The target was the chromosomal replication initiator DnaA C-terminal domain-containing protein from Caudoviricetes.

Target sequence: MNCQKLKNDFINMKDKTLKEVCDILRKYDMNWEISLSYFVAGLFGVDRADMLSKDRSKDIVYARWFYWYVLREVCKKDYETIAQEVSIDDAIFVTSSIYQGISNMQELISSNSFYRDKWMIVKSMVSLKKPA

Starting nanobody (VHH) binder, numbered sequentially along the chain: QVQLQESGGGLVQAGGSLRLSCAVSGSGIRLLFMDWYRQAPGKQRELVASLAGIGDASYADSVKGRFTITRDNAKNTVYLQMNSLKPEDTAVYYCHANVLDRGRGGQVLDYWGQGTQVTVSS

All structures and binding outcomes described here were computed, not measured.

## Variant 1: Ser58Ala

In the starting design, the first parent, Ser58 in the binding loop CDR2 rested against target Arg56. Given Ser58Ala, the binder was predicted to bind about as well. Alanine kept that contact, suggesting that the hydroxyl added little. The parent stayed unchanged.

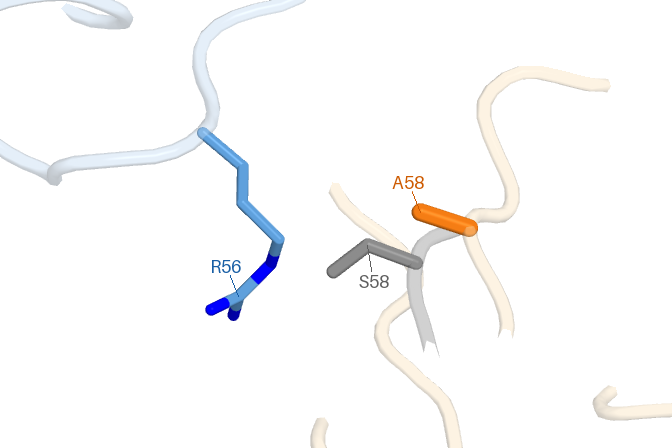
Ser58Ala beside target Arg56, with the old side chain gray, the new one orange and the target blue. The close-ups each come from a single predicted structure, whose polar contacts are dashed; the text goes by what most predictions agree on, which may be fewer bonds.

## Variant 2: Phe33Tyr + Ala52Val

Binder Phe33 in CDR1 lay against target Lys58, Val61, Tyr62 and Trp65, while Ala52 in CDR2 grazed target Arg56 and Trp65. The variant was expected to bind about as strongly as the parent and was not kept. Valine packed against Trp65, but tyrosine retained only the Lys58 contact, so a gain may have offset a loss.

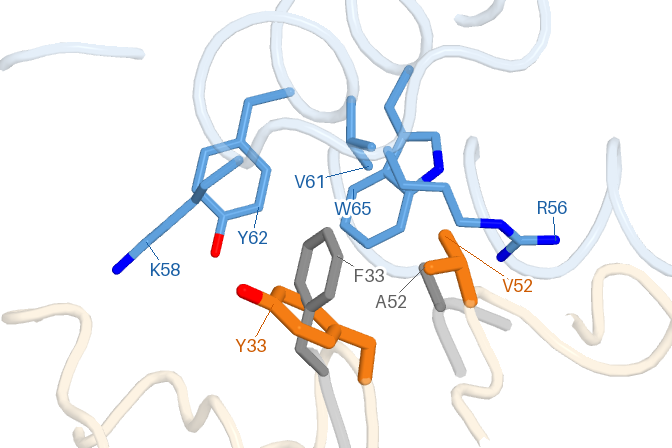
Phe33Tyr + Ala52Val with target Arg56, Lys58, Val61, Tyr62 and Trp65.

## Variant 3: Leu32Asn

Binder Leu32 in CDR1 nestled against target Tyr62, Trp65 and Asn104. With Leu32Asn, predicted binding fell far below the parent's. No reliable pose emerged, but a polar amide was probably a poor substitute for leucine against these aromatic rings.

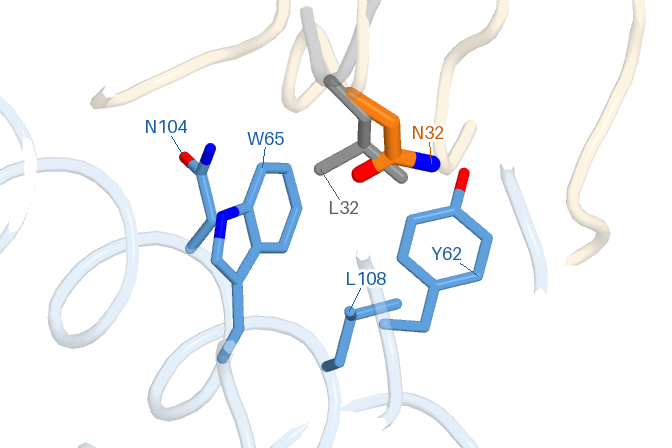
Leu32Asn laid onto the parent's pose, with target Tyr62, Trp65, Asn104 and Leu108.

## Variant 4: Arg102Gly + Val108Leu

In the binder's CDR3, Arg102 formed a salt bridge with target Glu107, and Val108 brushed target Tyr62, Leu108 and Asn112. Given both replacements, the binder was predicted to bind far worse. It could not be placed with confidence. Losing the charge pair and loosening the loop with glycine may have hurt, though neither replacement was tested alone.

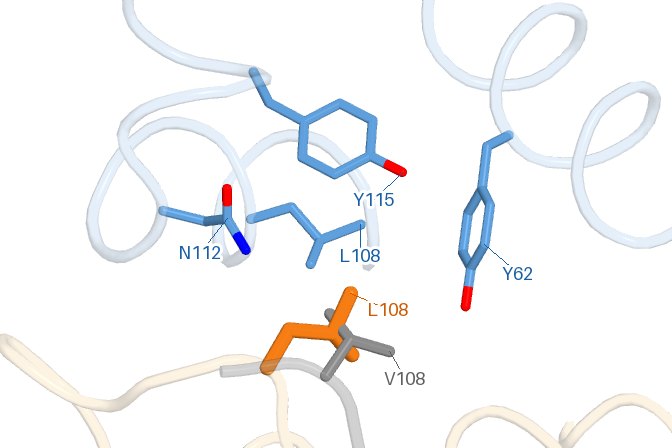
Val108Leu with target Tyr62, Leu108, Asn112 and Tyr115.

## Variant 5: Leu31Ile

Binder Leu31 in CDR1 only skimmed target Asn104. The Leu31Ile variant was expected to bind about as strongly as the parent and was set aside. Isoleucine made no consistent target contact, so this conservative change probably had little to disturb.

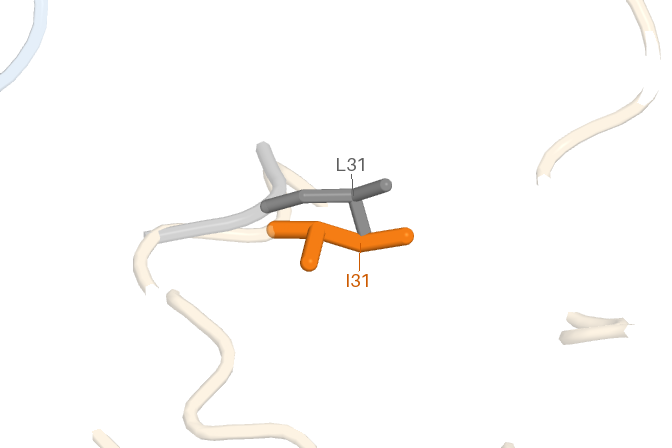
Leu31Ile, with no target residue near enough to draw.

## Variant 6: Leu31Tyr + Leu32Ile

Binder Leu31 lay at the fringe near target Asn104, while its neighbour Leu32 contacted target Tyr62, Trp65 and Asn104. With this pair, modelled binding dropped sharply against the parent. There was no dependable pose to inspect. Either tyrosine's bulk or isoleucine's branching near the backbone could have disturbed CDR1.

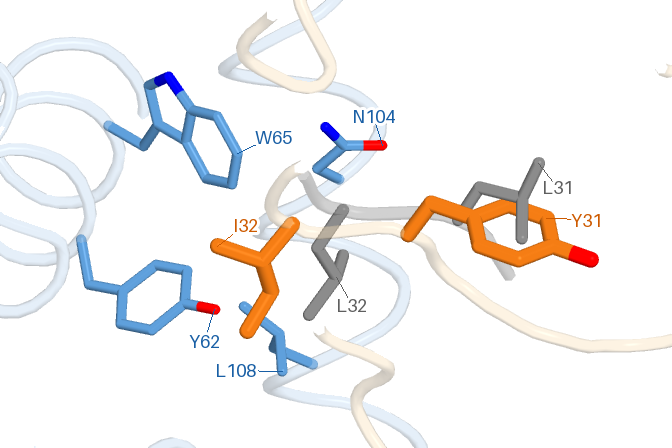
Leu31Tyr + Leu32Ile laid onto the parent's pose, with target Tyr62, Trp65, Asn104 and Leu108.

## Variant 7: Gly53Arg + Leu100Lys

Binder Gly53 in CDR2 lightly touched target Gln100, and Leu100 in CDR3 leaned on target Glu107, Leu108 and Ser111. Given these replacements, the binder was predicted to bind much worse. Its placement was uncertain. Arginine may have crowded the space around glycine, or lysine may have spoiled leucine's nonpolar packing.

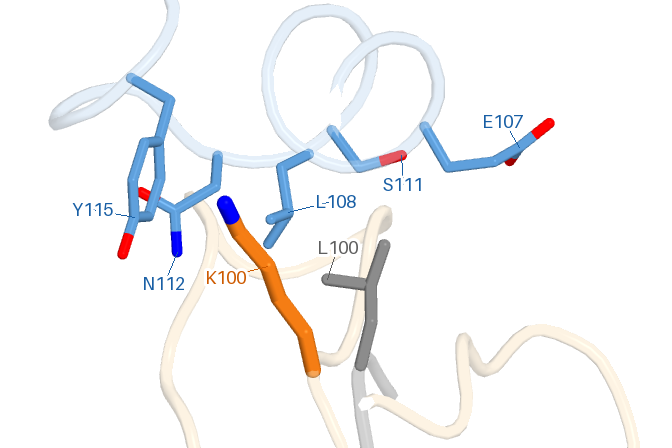
Leu100Lys laid onto the parent's pose, near target Glu107, Leu108 and Ser111.

## Variant 8: Arg30Lys + Gly106Asp

Binder Arg30 in CDR1 hydrogen-bonded to target Ser103 and Asn104 and touched Glu107. Binder Gly106 in CDR3 made a backbone hydrogen bond to target Asn112. The variant was expected to bind far less strongly and gave no trustworthy pose. Lysine may have failed to reproduce arginine's hydrogen bonds, or aspartate may have strained a turn suited to glycine.

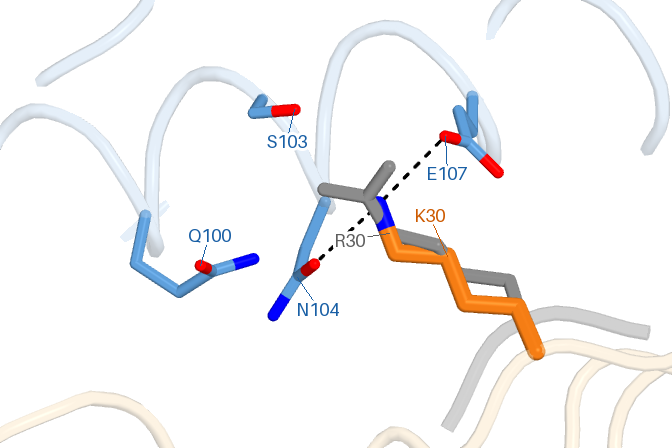
Arg30Lys with target Gln100, Ser103, Asn104 and Glu107.

## Variant 9: Asp35Glu + Ile54Thr

Binder Asp35 in CDR1 scarcely reached target Lys58, and Ile54 in CDR2 grazed target Gln100. With both replaced, predicted binding was far below the parent's. No pose was convincing, and such faint original contacts did not explain the loss.

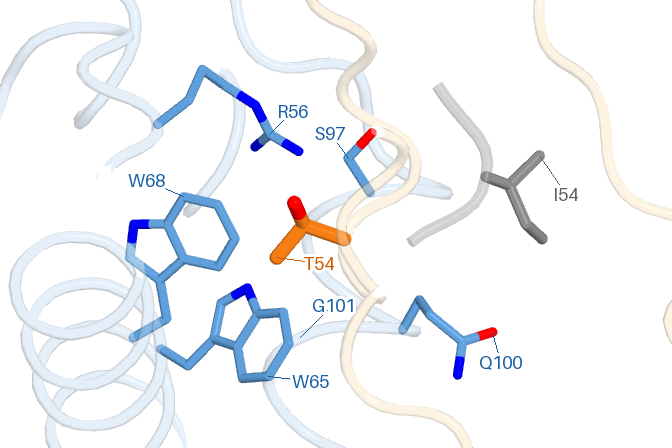
Ile54Thr laid onto the parent's pose, near target Arg56, Trp65, Ser97 and Gln100.

## Variant 10: Leu32Thr + Leu100Ile

Binder Leu32 met target Tyr62, Trp65 and Asn104, while binder Leu100 met target Glu107, Leu108 and Ser111. Given this pair, the binder was predicted to bind much like the parent, which was retained. Threonine hydrogen-bonded to Tyr62 and still touched Trp65 and Asn104, while isoleucine lost only Ser111. The new bond may have compensated for threonine's smaller nonpolar surface.

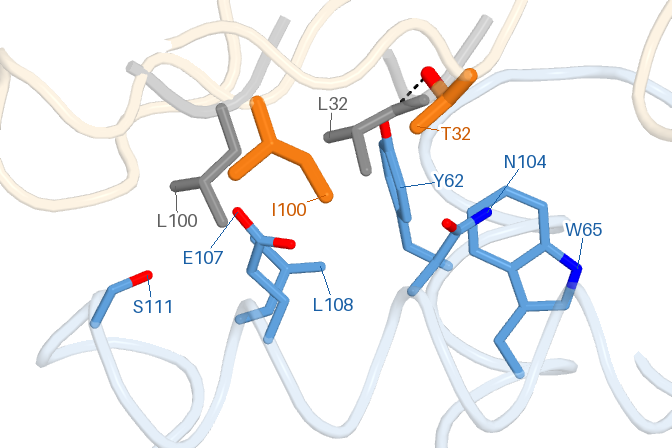
Leu32Thr + Leu100Ile with target Tyr62, Trp65, Asn104, Glu107, Leu108 and Ser111.

## Variant 11: Arg30Asn + Leu32Tyr

Binder Arg30 bonded to target Ser103 and Asn104, close to where binder Leu32 met target Tyr62 and Trp65. The variant was expected to bind much less strongly. Its contacts could not be assigned reliably. Asparagine may have been too short, tyrosine too large, or both.

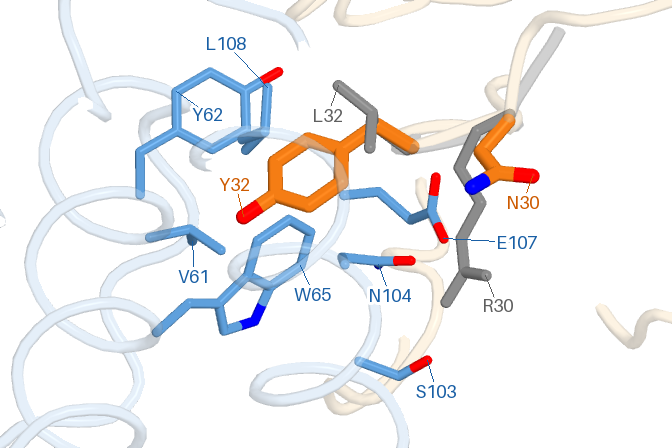
Arg30Asn + Leu32Tyr laid onto the parent's pose, near target Tyr62, Trp65, Ser103 and Asn104.

## Variant 12: Ser58Arg

Binder Ser58 sat against target Arg56. With Ser58Arg, computed binding was about level with the parent's, and the replacement was not kept. Arginine hydrogen-bonded to the backbone of target Lys54 but also lay against the positively charged Arg56, so repulsion may have cancelled the benefit.

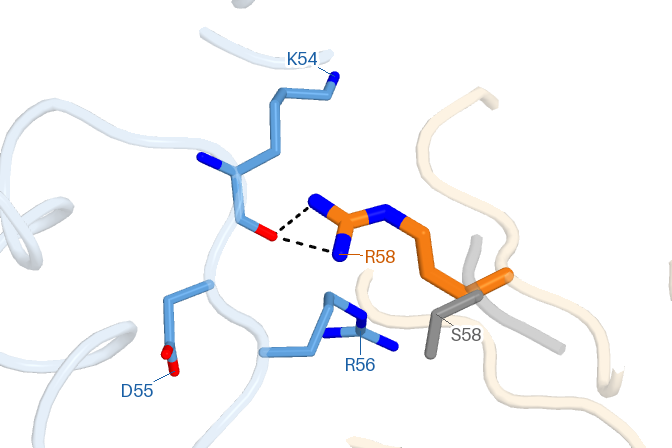
Ser58Arg with target Lys54, Asp55 and Arg56.

## Variant 13: Asp35Glu + Asn98Gln

Binder Asp35 hardly touched target Lys58, while Asn98 in CDR3 packed against that lysine and hydrogen-bonded to target Tyr62. Given both replacements, the binder was predicted to bind far better, and it became the parent.

Glu35 formed a salt bridge with Lys58, and Gln98 kept asparagine's contacts while adding packing against Tyr62. Each side chain grew by one methylene group, which probably improved its reach without changing its chemistry. Neither could be credited alone, especially as Asp35Glu had accompanied a large loss when paired with Ile54Thr.

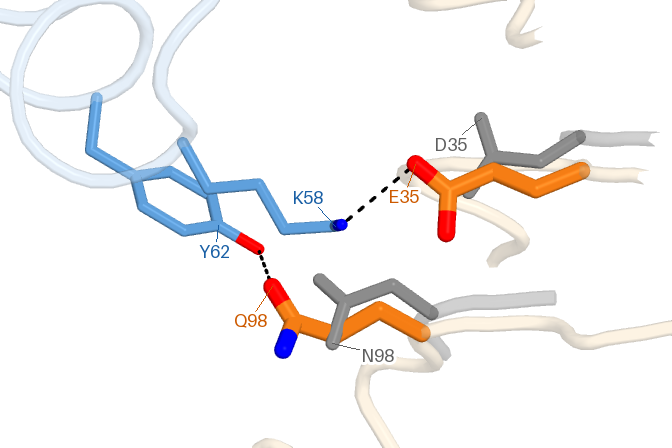
Asp35Glu + Asn98Gln with target Lys58 and Tyr62.

## Variant 14: Ile54Glu + Gly55Asp

In the new parent's CDR2, Ile54 packed against target Gln100 and made a backbone hydrogen bond to it, while Gly55 had no stable contact. The variant was expected to bind more strongly and was carried forward.

Glu54 preserved the Gln100 contacts, and Asp55 hydrogen-bonded to target Ser96 and Ser97. Binder Ser50 and Asp56 also gained backbone hydrogen bonds to target Arg56. Carboxylates readily accept bonds from serine hydroxyls, and the pair may have seated the whole loop better.

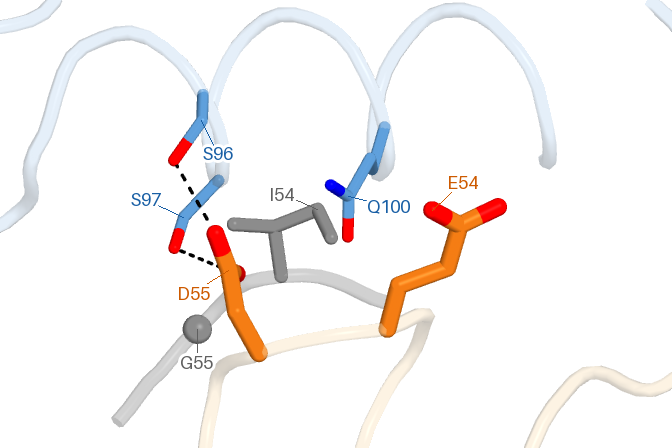
Ile54Glu + Gly55Asp with target Ser96, Ser97 and Gln100, the old binder laid onto the new pose.

## Variant 15: Leu32Phe

Binder Leu32 still rested on target Tyr62, Trp65 and Asn104. With Leu32Phe, predicted binding fell steeply from the parent's. Phenylalanine kept those contacts and reached target Leu108, but binder Arg30 lost its hydrogen bond to target Ser103. The larger ring may have displaced nearby interactions, so that touching more of the target meant a poorer fit.

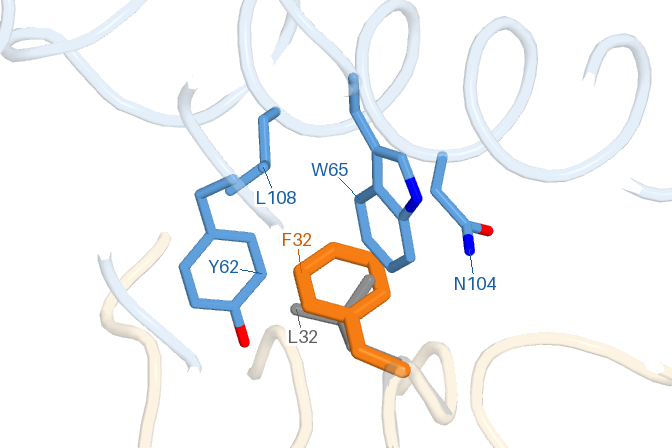
Leu32Phe with target Tyr62, Trp65, Asn104 and Leu108.

## Variant 16: Ala52Ile

Binder Ala52 made only glancing contact with target Arg56 and Trp65. Given Ala52Ile, the binder was predicted to bind better, and it became the parent. Isoleucine packed against target Arg56, Val61 and Trp65, although binder Asp55 lost its bond to target Ser97. Filling a largely nonpolar gap probably outweighed that loss. Valine's similar packing in variant 2 may have been masked by Phe33Tyr.

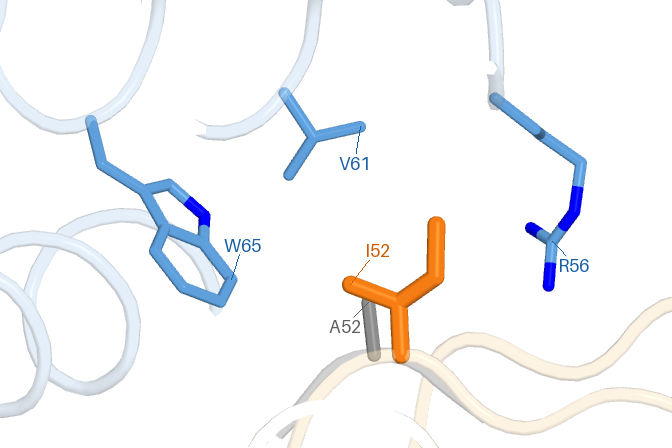
Ala52Ile with target Arg56, Val61 and Trp65.

## Variant 17: Gly53Ser

Binder Gly53 brushed target Gln100 and Asn104. The Gly53Ser variant was expected to bind less strongly than the parent. Serine hydrogen-bonded to target Ser97 and packed against Gln100, gains that did not explain the decline. The loop may have needed glycine's small size or backbone freedom, which would also fit variant 7.

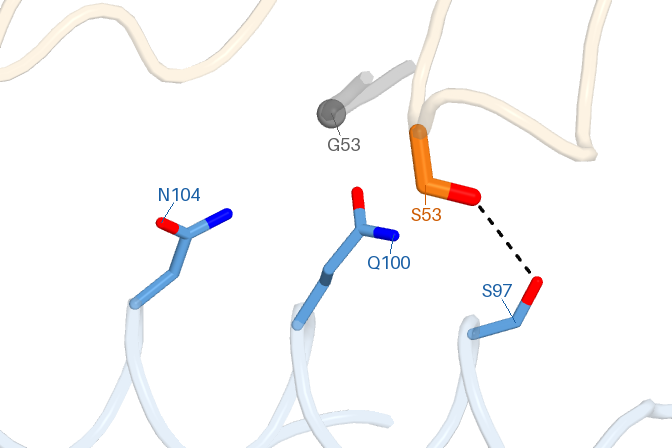
Gly53Ser with target Ser97, Gln100 and Asn104.

## Variant 18: Leu32Tyr + Phe33Leu

Together, binder Leu32 and Phe33 covered target Lys58, Val61, Tyr62, Trp65 and Asn104. With this pair, modelled binding was far weaker than the parent's. No credible pose was found. Tyrosine may have crowded position 32, as phenylalanine seemed to, and removing the ring at 33 may have cost aromatic packing.

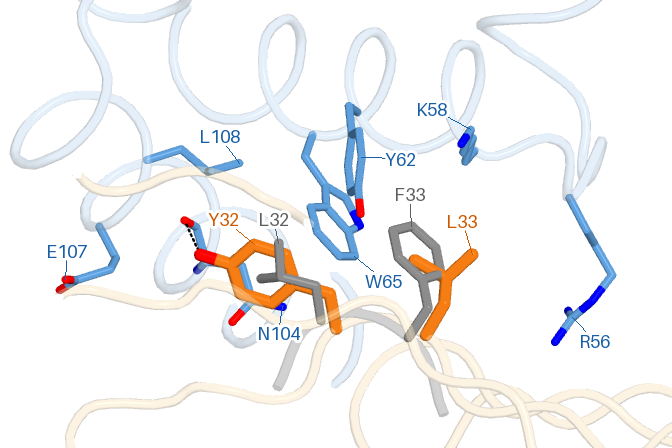
Leu32Tyr + Phe33Leu near target Lys58, Tyr62, Trp65 and Asn104.

## The resulting design

The best design was variant 16, carrying Asp35Glu + Ala52Ile + Ile54Glu + Gly55Asp + Asn98Gln. It had a confidently modelled interface and was predicted to bind far better than the starting nanobody.

Final sequence: QVQLQESGGGLVQAGGSLRLSCAVSGSGIRLLFMEWYRQAPGKQRELVASLIGEDDASYADSVKGRFTITRDNAKNTVYLQMNSLKPEDTAVYYCHAQVLDRGRGGQVLDYWGQGTQVTVSS

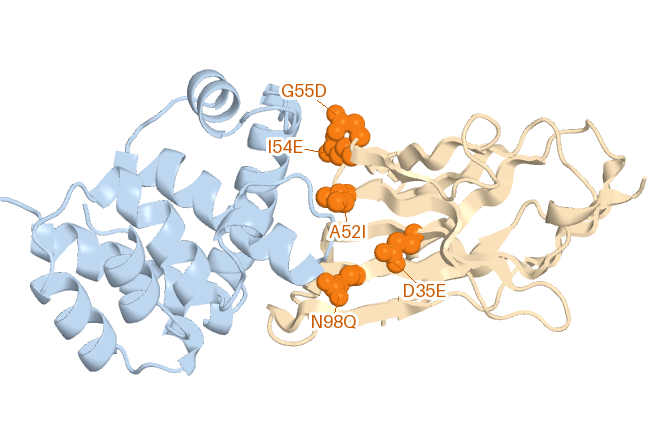
The final complex, with the target pale blue, the binder pale orange and the side chains that differ from the start as orange spheres.

## What the target wanted

The predictions favored a closely fitted nonpolar centre, with binder Leu32, Phe33 and Ile52 against the helical surface formed by target Val61, Tyr62 and Trp65. Beside it, they favored the longer polar pair Glu35 and Gln98, reaching target Lys58 and Tyr62. They also favored an acidic CDR2, with Glu54 at target Gln100, Asp55 at target Ser96 and Asp56 paired with target Arg56.

The best design retained binder Arg30 and Arg102 as positive partners for target Glu107, nonpolar Leu100 against target Leu108, and Gly106 with its backbone bond to target Asn112. These were only ever replaced in pairs, so their individual importance remained uncertain. Leu31Ile and the replacements at binder position 58 made little difference.

The predictions argued against aromatic rings or asparagine at binder position 32, although threonine was tolerated alongside Leu100Ile, and against replacing binder Gly53. Overall, they favored extending side chains that fell just short of the target while preserving those that already fitted.